User: The target is a bacterial dinitrogenase iron-molybdenum cofactor biosynthesis protein.
Target sequence: MRIAFTVFDKDKMIIDESFGRAKLFLVYDSGEKKWEEFENVQNFKAPQGAGLQAAQTIINANVDVVISKNIGPKAFNLLRSQNIKIYTTDEKDIKIVLKLFLEGKLEELKDPNQFGMG
Starting nanobody, numbered sequentially along the chain: QVQLVESGGGVVQAGGSLRLSCAASGSNLRESYVAWYRQAPGNVRRLVAAIPAFGDETNYEDSVRGRFTISRDNAENTVSLQMNSLKPEDTAIYYCNVKTLAGRGRDAYDSWGQGTQVTVSS

Here is the predicted structure of the unmutated complex.
Amino acid sequence: MRIAFTVFDKDKMIIDESFGRAKLFLVYDSGEKKWEEFENVQNFKAPQGAGLQAAQTIINANVDVVISKNIGPKAFNLLRSQNIKIYTTDEKDIKIVLKLFLEGKLEELKDPNQFGMG
Amino acid sequence: QVQLVESGGGVVQAGGSLRLSCAASGSNLRESYVAWYRQAPGNVRRLVAAIPAFGDETNYEDSVRGRFTISRDNAENTVSLQMNSLKPEDTAIYYCNVKTLAGRGRDAYDSWGQGTQVTVSS
Repeated sequence: MRIAFTVFDKDKMIIDESFGRAKLFLVYDSGEKKWEEFENVQNFKAPQGAGLQAAQTIINANVDVVISKNIGPKAFNLLRSQNIKIYTTDEKDIKIVLKLFLEGKLEELKDPNQFGMG
Repeated sequence: QVQLVESGGGVVQAGGSLRLSCAASGSNLRESYVAWYRQAPGNVRRLVAAIPAFGDETNYEDSVRGRFTISRDNAENTVSLQMNSLKPEDTAIYYCNVKTLAGRGRDAYDSWGQGTQVTVSS
């Protein structure tokens, strides 16, 4: 299972508050127990907003689960169209959040929780 | 659908040992949170031991730490609870719990076994 996090601070492993405007994503592969890093490359001239471009990066990284504090409706709907599950948390520390997820203690996000930002 | 079959309960004298087993079908236990709970008469169901999904880190209730060992056998798709140095306070119905995590193309499930009685006589 490949689990993606939006990252505010890579060195401290802190989750970003926004999905589409995060600097990068960290992906944990639970089968290999390894971390990978993916840059959130944004084309400001593209017709798709930041949220949709970020979601496409996630899809291309073969991700199964996204964990983010906030996600807008366009990004949410695109990820869910690919059957990618989305979780939310108030906890900021990625290592703690991963532990909570693997213990079944995170709540699955069934609807977007951020308007207009993707 | 996850189906769970528990076994290994019974009556034992204080200081004795029992091994509980939970066989799962319809789910891969390696990819699931697995736990044992117990319920003494007149009390709520409480966590005894757990293993997270995709991991081997074990968690124990303080009163059983060092006496009980939870293990997962991925090849047999079973979870077990080895109970040593049993005390009368360990008398309860023991339940296997399996939580599957939602991911791409799969939904979450929270499944329970039927329960198995453990009775520790003094």

Model: Every structure and binding effect here is computed rather than measured.

User: What happens with binder phenylalanine 54 to serine plus aspartate 107 to tyrosine?

Model: The mutant scores far below the starting design, with no reliable binding pose. In the original, Phe54 of CDR2 rests against target Met1 and Ser30, and Asp107 of CDR3 forms a salt bridge with target Lys85. Losing either the ring or the charge could be responsible.

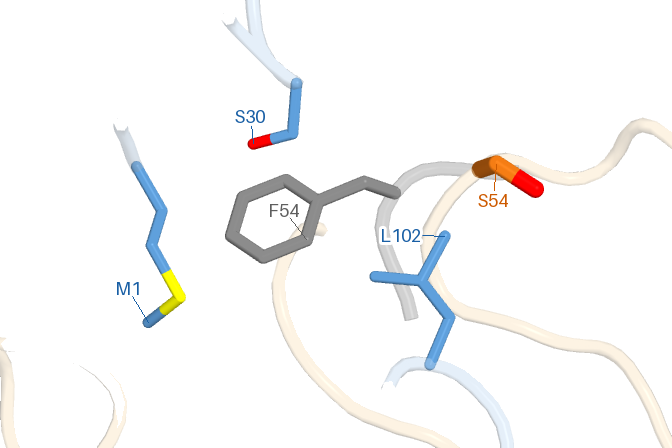
Phenylalanine 54 to serine, overlaid on the earlier pose near target Met1, Ser30 and Leu102, with the old side chain gray, the new one orange and target residues blue. Throughout, dashed lines are the polar contacts of just the one model drawn; the text counts only contacts that most of the models share.

User: And alanine 102 to glycine, in CDR3?

Model: That is a predicted gain, making this mutant the running best. Gly102 keeps the backbone hydrogen bond to target Tyr87 but gives up alanine's packing against target Lys85. The contacts do not explain the improvement, though added backbone freedom might.

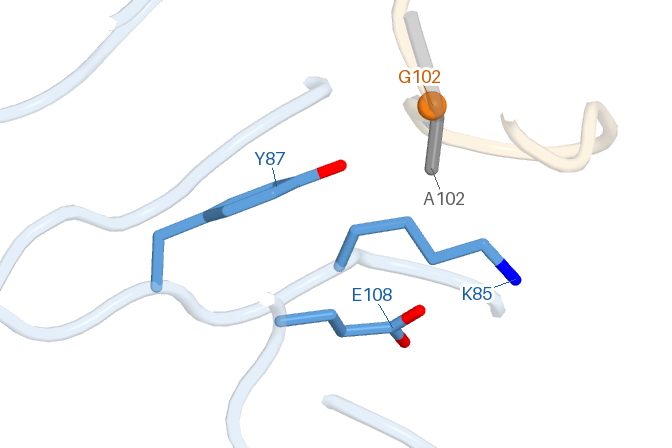
Alanine 102 to glycine, with target Lys85, Tyr87 and Glu108.

User: What about arginine 104 to tyrosine?

Model: It brings a large predicted loss and no dependable pose. Binder Arg104 lies against target loop residues Asn62, Asp64, Asn83 and Ile84. It hydrogen-bonds to Asn62 and holds Asp64 through both a salt bridge and a backbone hydrogen bond. A rigid, neutral ring probably cannot replace that long, charged side chain.

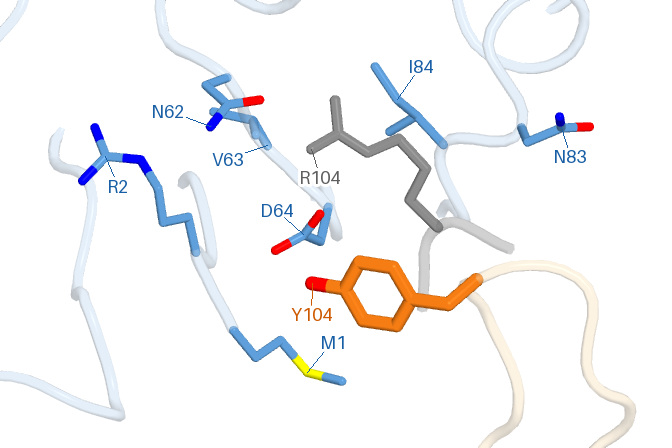
Arginine 104 to tyrosine, overlaid on the earlier pose near target Asn62, Asp64, Asn83 and Ile84.

User: How does glycine 105 to proline fare?

Model: It is predicted to destabilize the complex severely, leaving the binder's placement uncertain. Gly105 makes a main-chain hydrogen bond with target Asn83. Proline lacks an amide hydrogen and restricts the backbone, either of which could disrupt this stretch of CDR3.

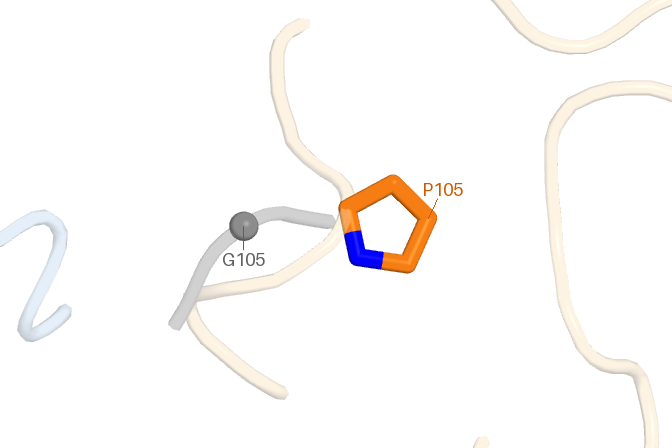
Glycine 105 to proline, with no target residue near enough to be drawn.

User: What does tyrosine 33 to valine do in CDR1?

Model: It scores above the running best and takes its place. Like tyrosine, Val33 touches Glu103 on a target helix. Binder Pro52 now also meets Glu103, and binder Glu57 gains a salt bridge with target Lys99, although binder Ala53 stops packing against target Leu102. The smaller side chain may let CDR2 settle more favorably along the helix.

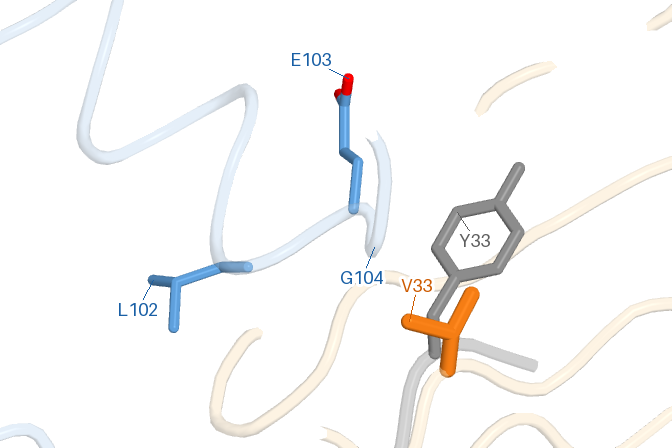
Tyrosine 33 to valine, with target Leu102, Glu103 and Gly104.

User: Suppose we combine glycine 102 to alanine with glycine 103 to serine?

Model: The pair is predicted to stabilize the complex and becomes the running best. Ala102 regains its packing against target Lys85 and keeps the bond to target Tyr87. Where Gly103 only grazed the target, Ser103 rests against Met1 and adds a backbone hydrogen bond to Lys85. CDR3 thus appears better fastened to this target strand, though neither substitution can be credited alone.

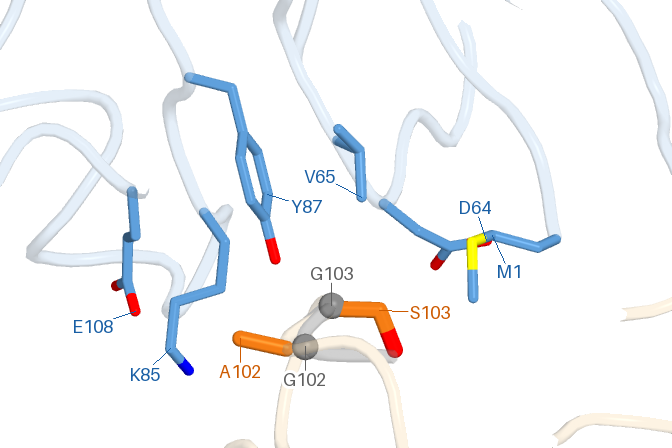
Glycine 102 to alanine and glycine 103 to serine, with target Met1, Asp64, Lys85 and Tyr87.

User: How about leucine 101 to valine with arginine 104 to glutamate?

Model: This mutant falls far below the running best and has no trustworthy pose. Binder Leu101 sits against the target's hydrophobic Phe101 and Leu102, which valine may be too short to reach. Glutamate would also put a negative charge where arginine pairs with target Asp64. Either could contribute.

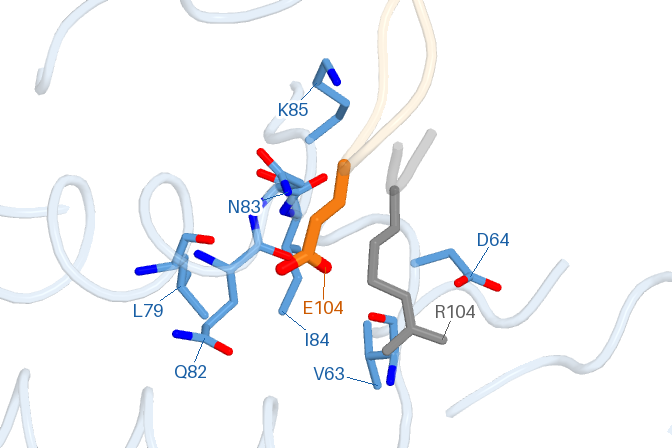
Arginine 104 to glutamate, overlaid on the earlier pose near target Asp64, Asn83 and Ile84.

User: And valine 33 to isoleucine?

Model: The prediction is essentially unchanged, so Val33 stays. Both branched side chains touch target Glu103, and the extra carbon appears to be tolerated without adding anything.

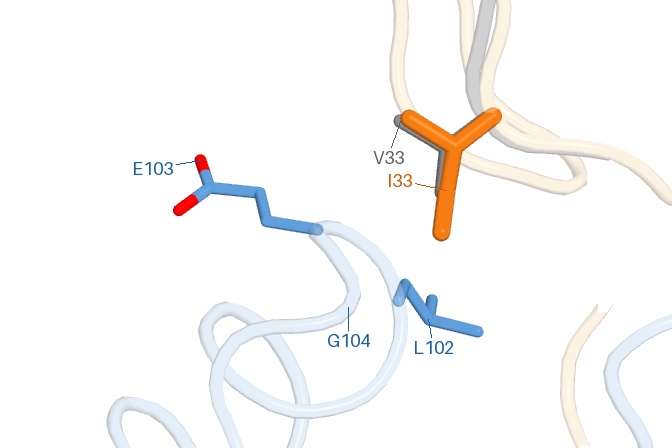
Valine 33 to isoleucine, with target Leu102, Glu103 and Gly104.

User: What comes of alanine 102 to aspartate?

Model: The result is a large predicted loss. Asp102 gives up alanine's contacts with target Lys85 and Tyr87, touching target Met1 and sitting near target Asp64, where like charges probably repel. Binder Arg104 loses target Asn62, and binder Ser103 loses Met1. New contacts, from binder Leu101 to Met1 and Tyr87 and from binder Lys99 to the backbone of target Gly104, do not compensate.

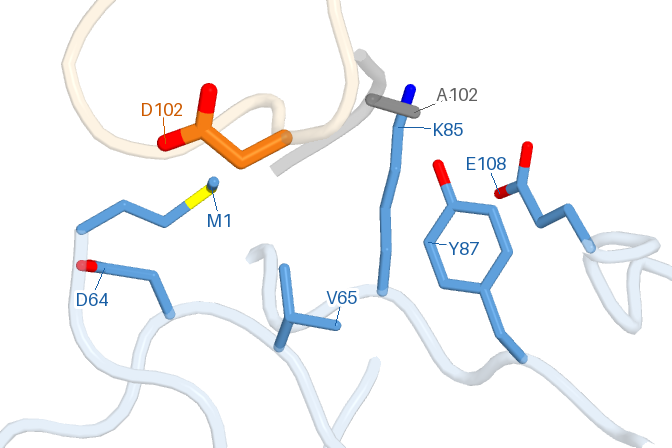
Alanine 102 to aspartate, with target Met1, Asp64, Lys85 and Tyr87.

User: What about serine 103 to glutamate together with arginine 104 to lysine?

Model: They are predicted to destabilize the complex greatly, and no convincing pose emerges. Glutamate brings bulk and negative charge to serine's place by target Met1 and Lys85, near target Asp64. Lysine stays positive but lacks the guanidinium group with which arginine can engage target Asn62 and Asp64 together. The two effects cannot be separated.

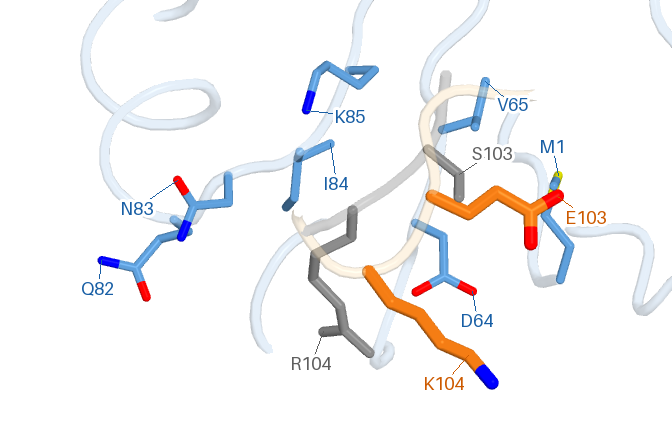
Serine 103 to glutamate and arginine 104 to lysine, overlaid on the earlier pose near target Met1, Asp64 and Lys85.

User: And arginine 104 to threonine, by itself?

Model: It scores far below the running best, without a settled pose. Short, neutral threonine cannot form the salt bridge to target Asp64 and is unlikely to reach target Asn62. With tyrosine also faring badly, this suggests that arginine's charge and reach anchor the loop.

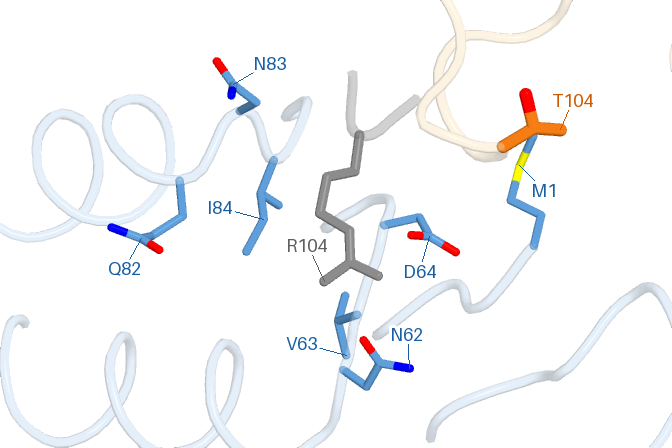
Arginine 104 to threonine, overlaid on the earlier pose near target Asn62, Asp64, Asn83 and Ile84.

User: How does phenylalanine 54 to leucine fare alongside glycine 105 to aspartate?

Model: Together they give a large predicted loss. Leu54 keeps target Met1 and Ser30 and adds target Leu102, but Asp105 drops the backbone bond to target Asn83 and finds no lasting partner. Binder Ser103 also loses Met1, and binder Arg104 loses target Asn62. The lost contacts cluster in CDR3, which points toward the aspartate without isolating it.

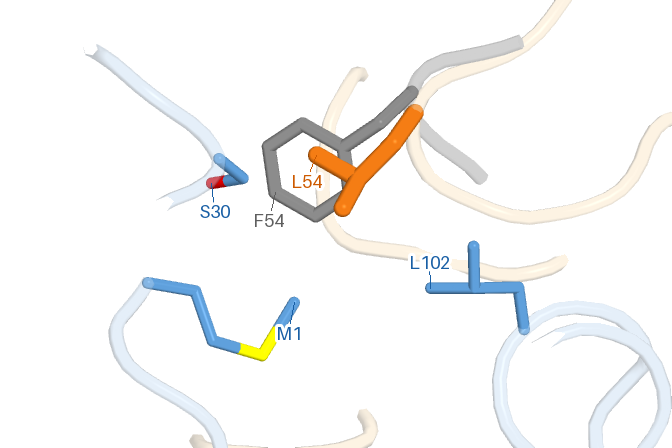
Phenylalanine 54 to leucine, with target Met1, Ser30 and Leu102.

User: What of arginine 30 to serine with glycine 105 to asparagine?

Model: The mutant scores level with the running best, which is retained. In CDR1, Arg30 only brushes target Gly31, and Ser30 makes no persistent contact. Asn105 preserves the backbone bond to target Asn83 and adds another hydrogen bond to it. Position 105 therefore seems able to take a side chain if that backbone pairing survives.

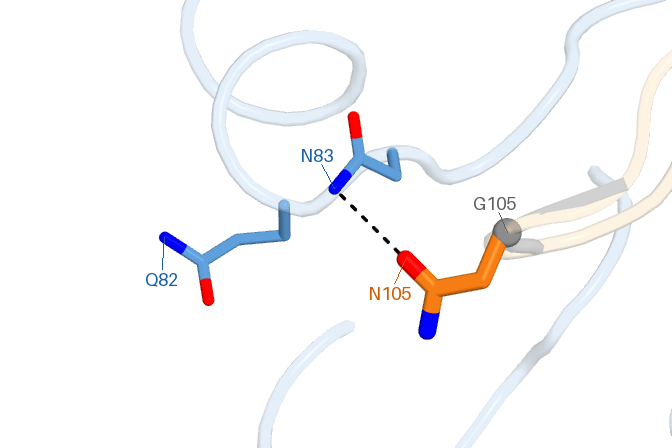
Glycine 105 to asparagine, with target Gln82 and Asn83.

User: What happens with leucine 101 to phenylalanine?

Model: It is predicted to destabilize the complex. The ring keeps leucine's contacts with target Phe101 and Leu102 and also reaches target Met1. However, binder Gly105 loses its bond to target Asn83, and binder Asp107 its salt bridge with target Lys85. The added bulk may shift the rest of CDR3.

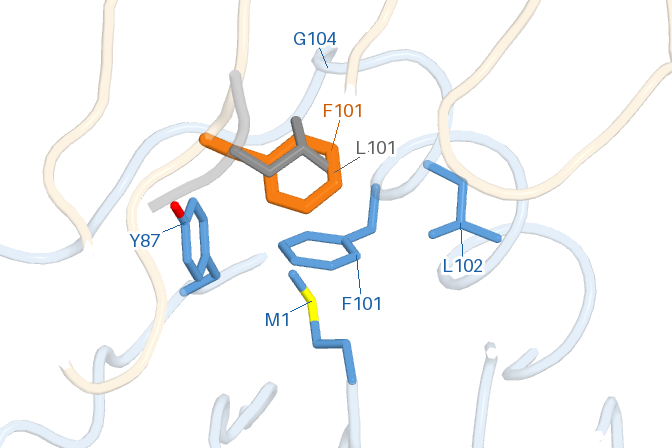
Leucine 101 to phenylalanine, with target Met1, Tyr87, Phe101 and Leu102.

User: And leucine 101 to isoleucine?

Model: That is predicted to be about neutral, and Leu101 remains. Isoleucine covers the same target Phe101 and Leu102 and also touches target Gly104. This hydrophobic patch appears to accept either shape at leucine's size.

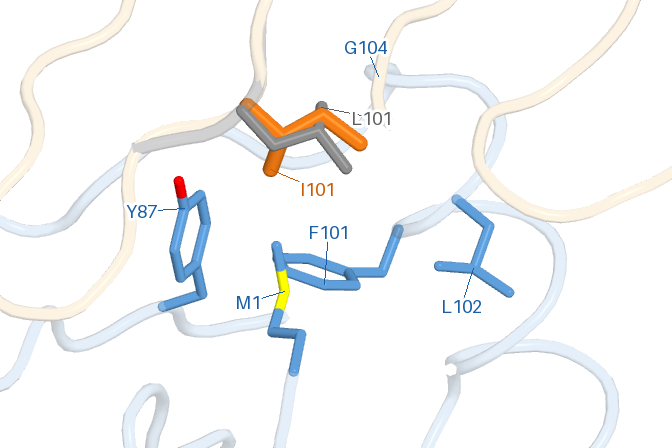
Leucine 101 to isoleucine, with target Phe101, Leu102 and Gly104.

User: What does the binder's lysine 99 to aspartate do?

Model: It causes a large predicted loss, with no well-defined pose. This CDR3 lysine only skims target Gly104, so direct contacts do not account for the result. The charge reversal might disturb the loop's shape or be unfavorable near the target's acidic residues.

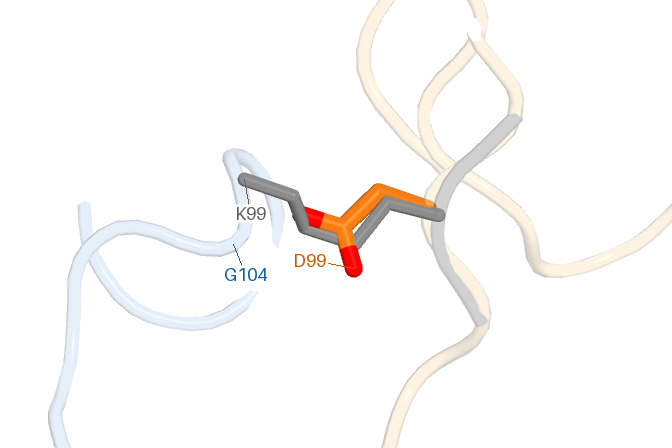
Binder lysine 99 to aspartate, overlaid on the earlier pose near target Gly104.

User: How about alanine 102 to proline plus arginine 104 to serine?

Model: This mutant scores far below the running best, and its pose is unreliable. Proline could disrupt alanine's backbone bond to target Tyr87, while serine lacks arginine's reach and charge for target Asn62 and Asp64. Either substitution might be enough.

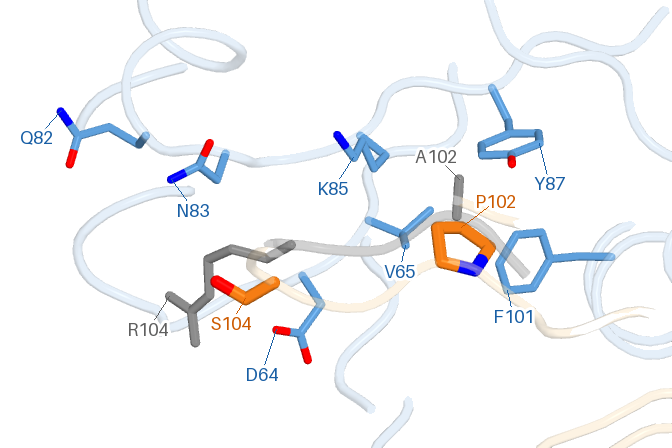
Alanine 102 to proline and arginine 104 to serine, with target Asp64, Asn83, Lys85 and Tyr87.

User: And phenylalanine 54 to tryptophan?

Model: There is no appreciable predicted change, so Phe54 is kept. Trp54 stays against target Ser30, trades target Met1 for Gly31, and adds a backbone hydrogen bond to target Lys33. The exchange seems roughly even, suggesting room here for a larger ring.

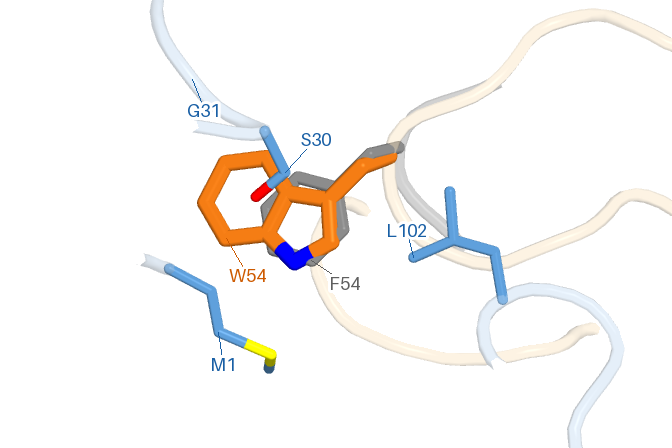
Phenylalanine 54 to tryptophan, with target Met1, Ser30, Gly31 and Leu102.

User: Which design is best overall, and what does this target want from a binder?

Model: The best carries tyrosine 33 to valine and glycine 103 to serine, with position 102 back at alanine. It scores far above the starting design, and its interface is predicted with confidence.
Its sequence: QVQLVESGGGVVQAGGSLRLSCAASGSNLRESVVAWYRQAPGNVRRLVAAIPAFGDETNYEDSVRGRFTISRDNAENTVSLQMNSLKPEDTAIYYCNVKTLASRGRDAYDSWGQGTQVTVSS

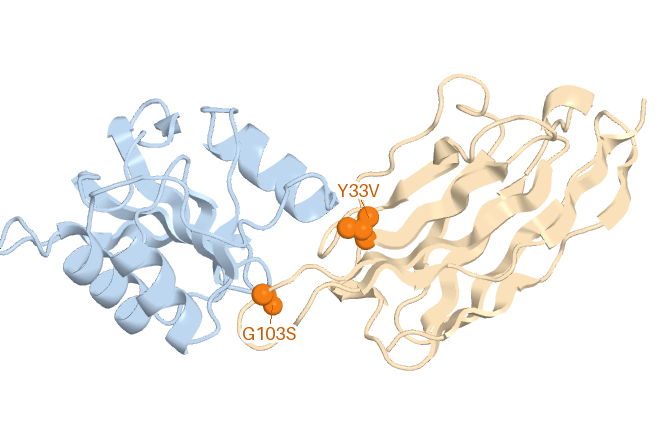
The whole final complex, with the target pale blue, the binder pale orange and side chains that differ from the start as orange spheres.

The predictions favor a CDR3 anchored by Arg104 at target Asn62 and Asp64, since every mutant replacing it shows a large loss. Around it, they favor small residues such as Ala102, Ser103 and Gly105, whose backbones bond to target Tyr87, Lys85 and Asn83, respectively. Binder Asp107 adds a salt bridge to Lys85, though it is never changed alone. Binder position 101 suits leucine or isoleucine against target Phe101 and Leu102.

Outside CDR3, the predictions prefer valine or isoleucine at binder position 33 beside target Glu103, with valine accompanied by a salt bridge from binder Glu57 to target Lys99. Binder Pro52 and Ala53 contact target Leu102, and position 54 accepts phenylalanine or tryptophan near target Ser30.

In the binder, the predictions argue against aspartate at 99 or 102, proline at 105 and phenylalanine at 101. Mutants with other acidic or proline substitutions across positions 102 to 105 also score poorly, though each carries a second change. Extra contacts are not favored when they cost CDR3 its existing hydrogen bonds and salt bridges.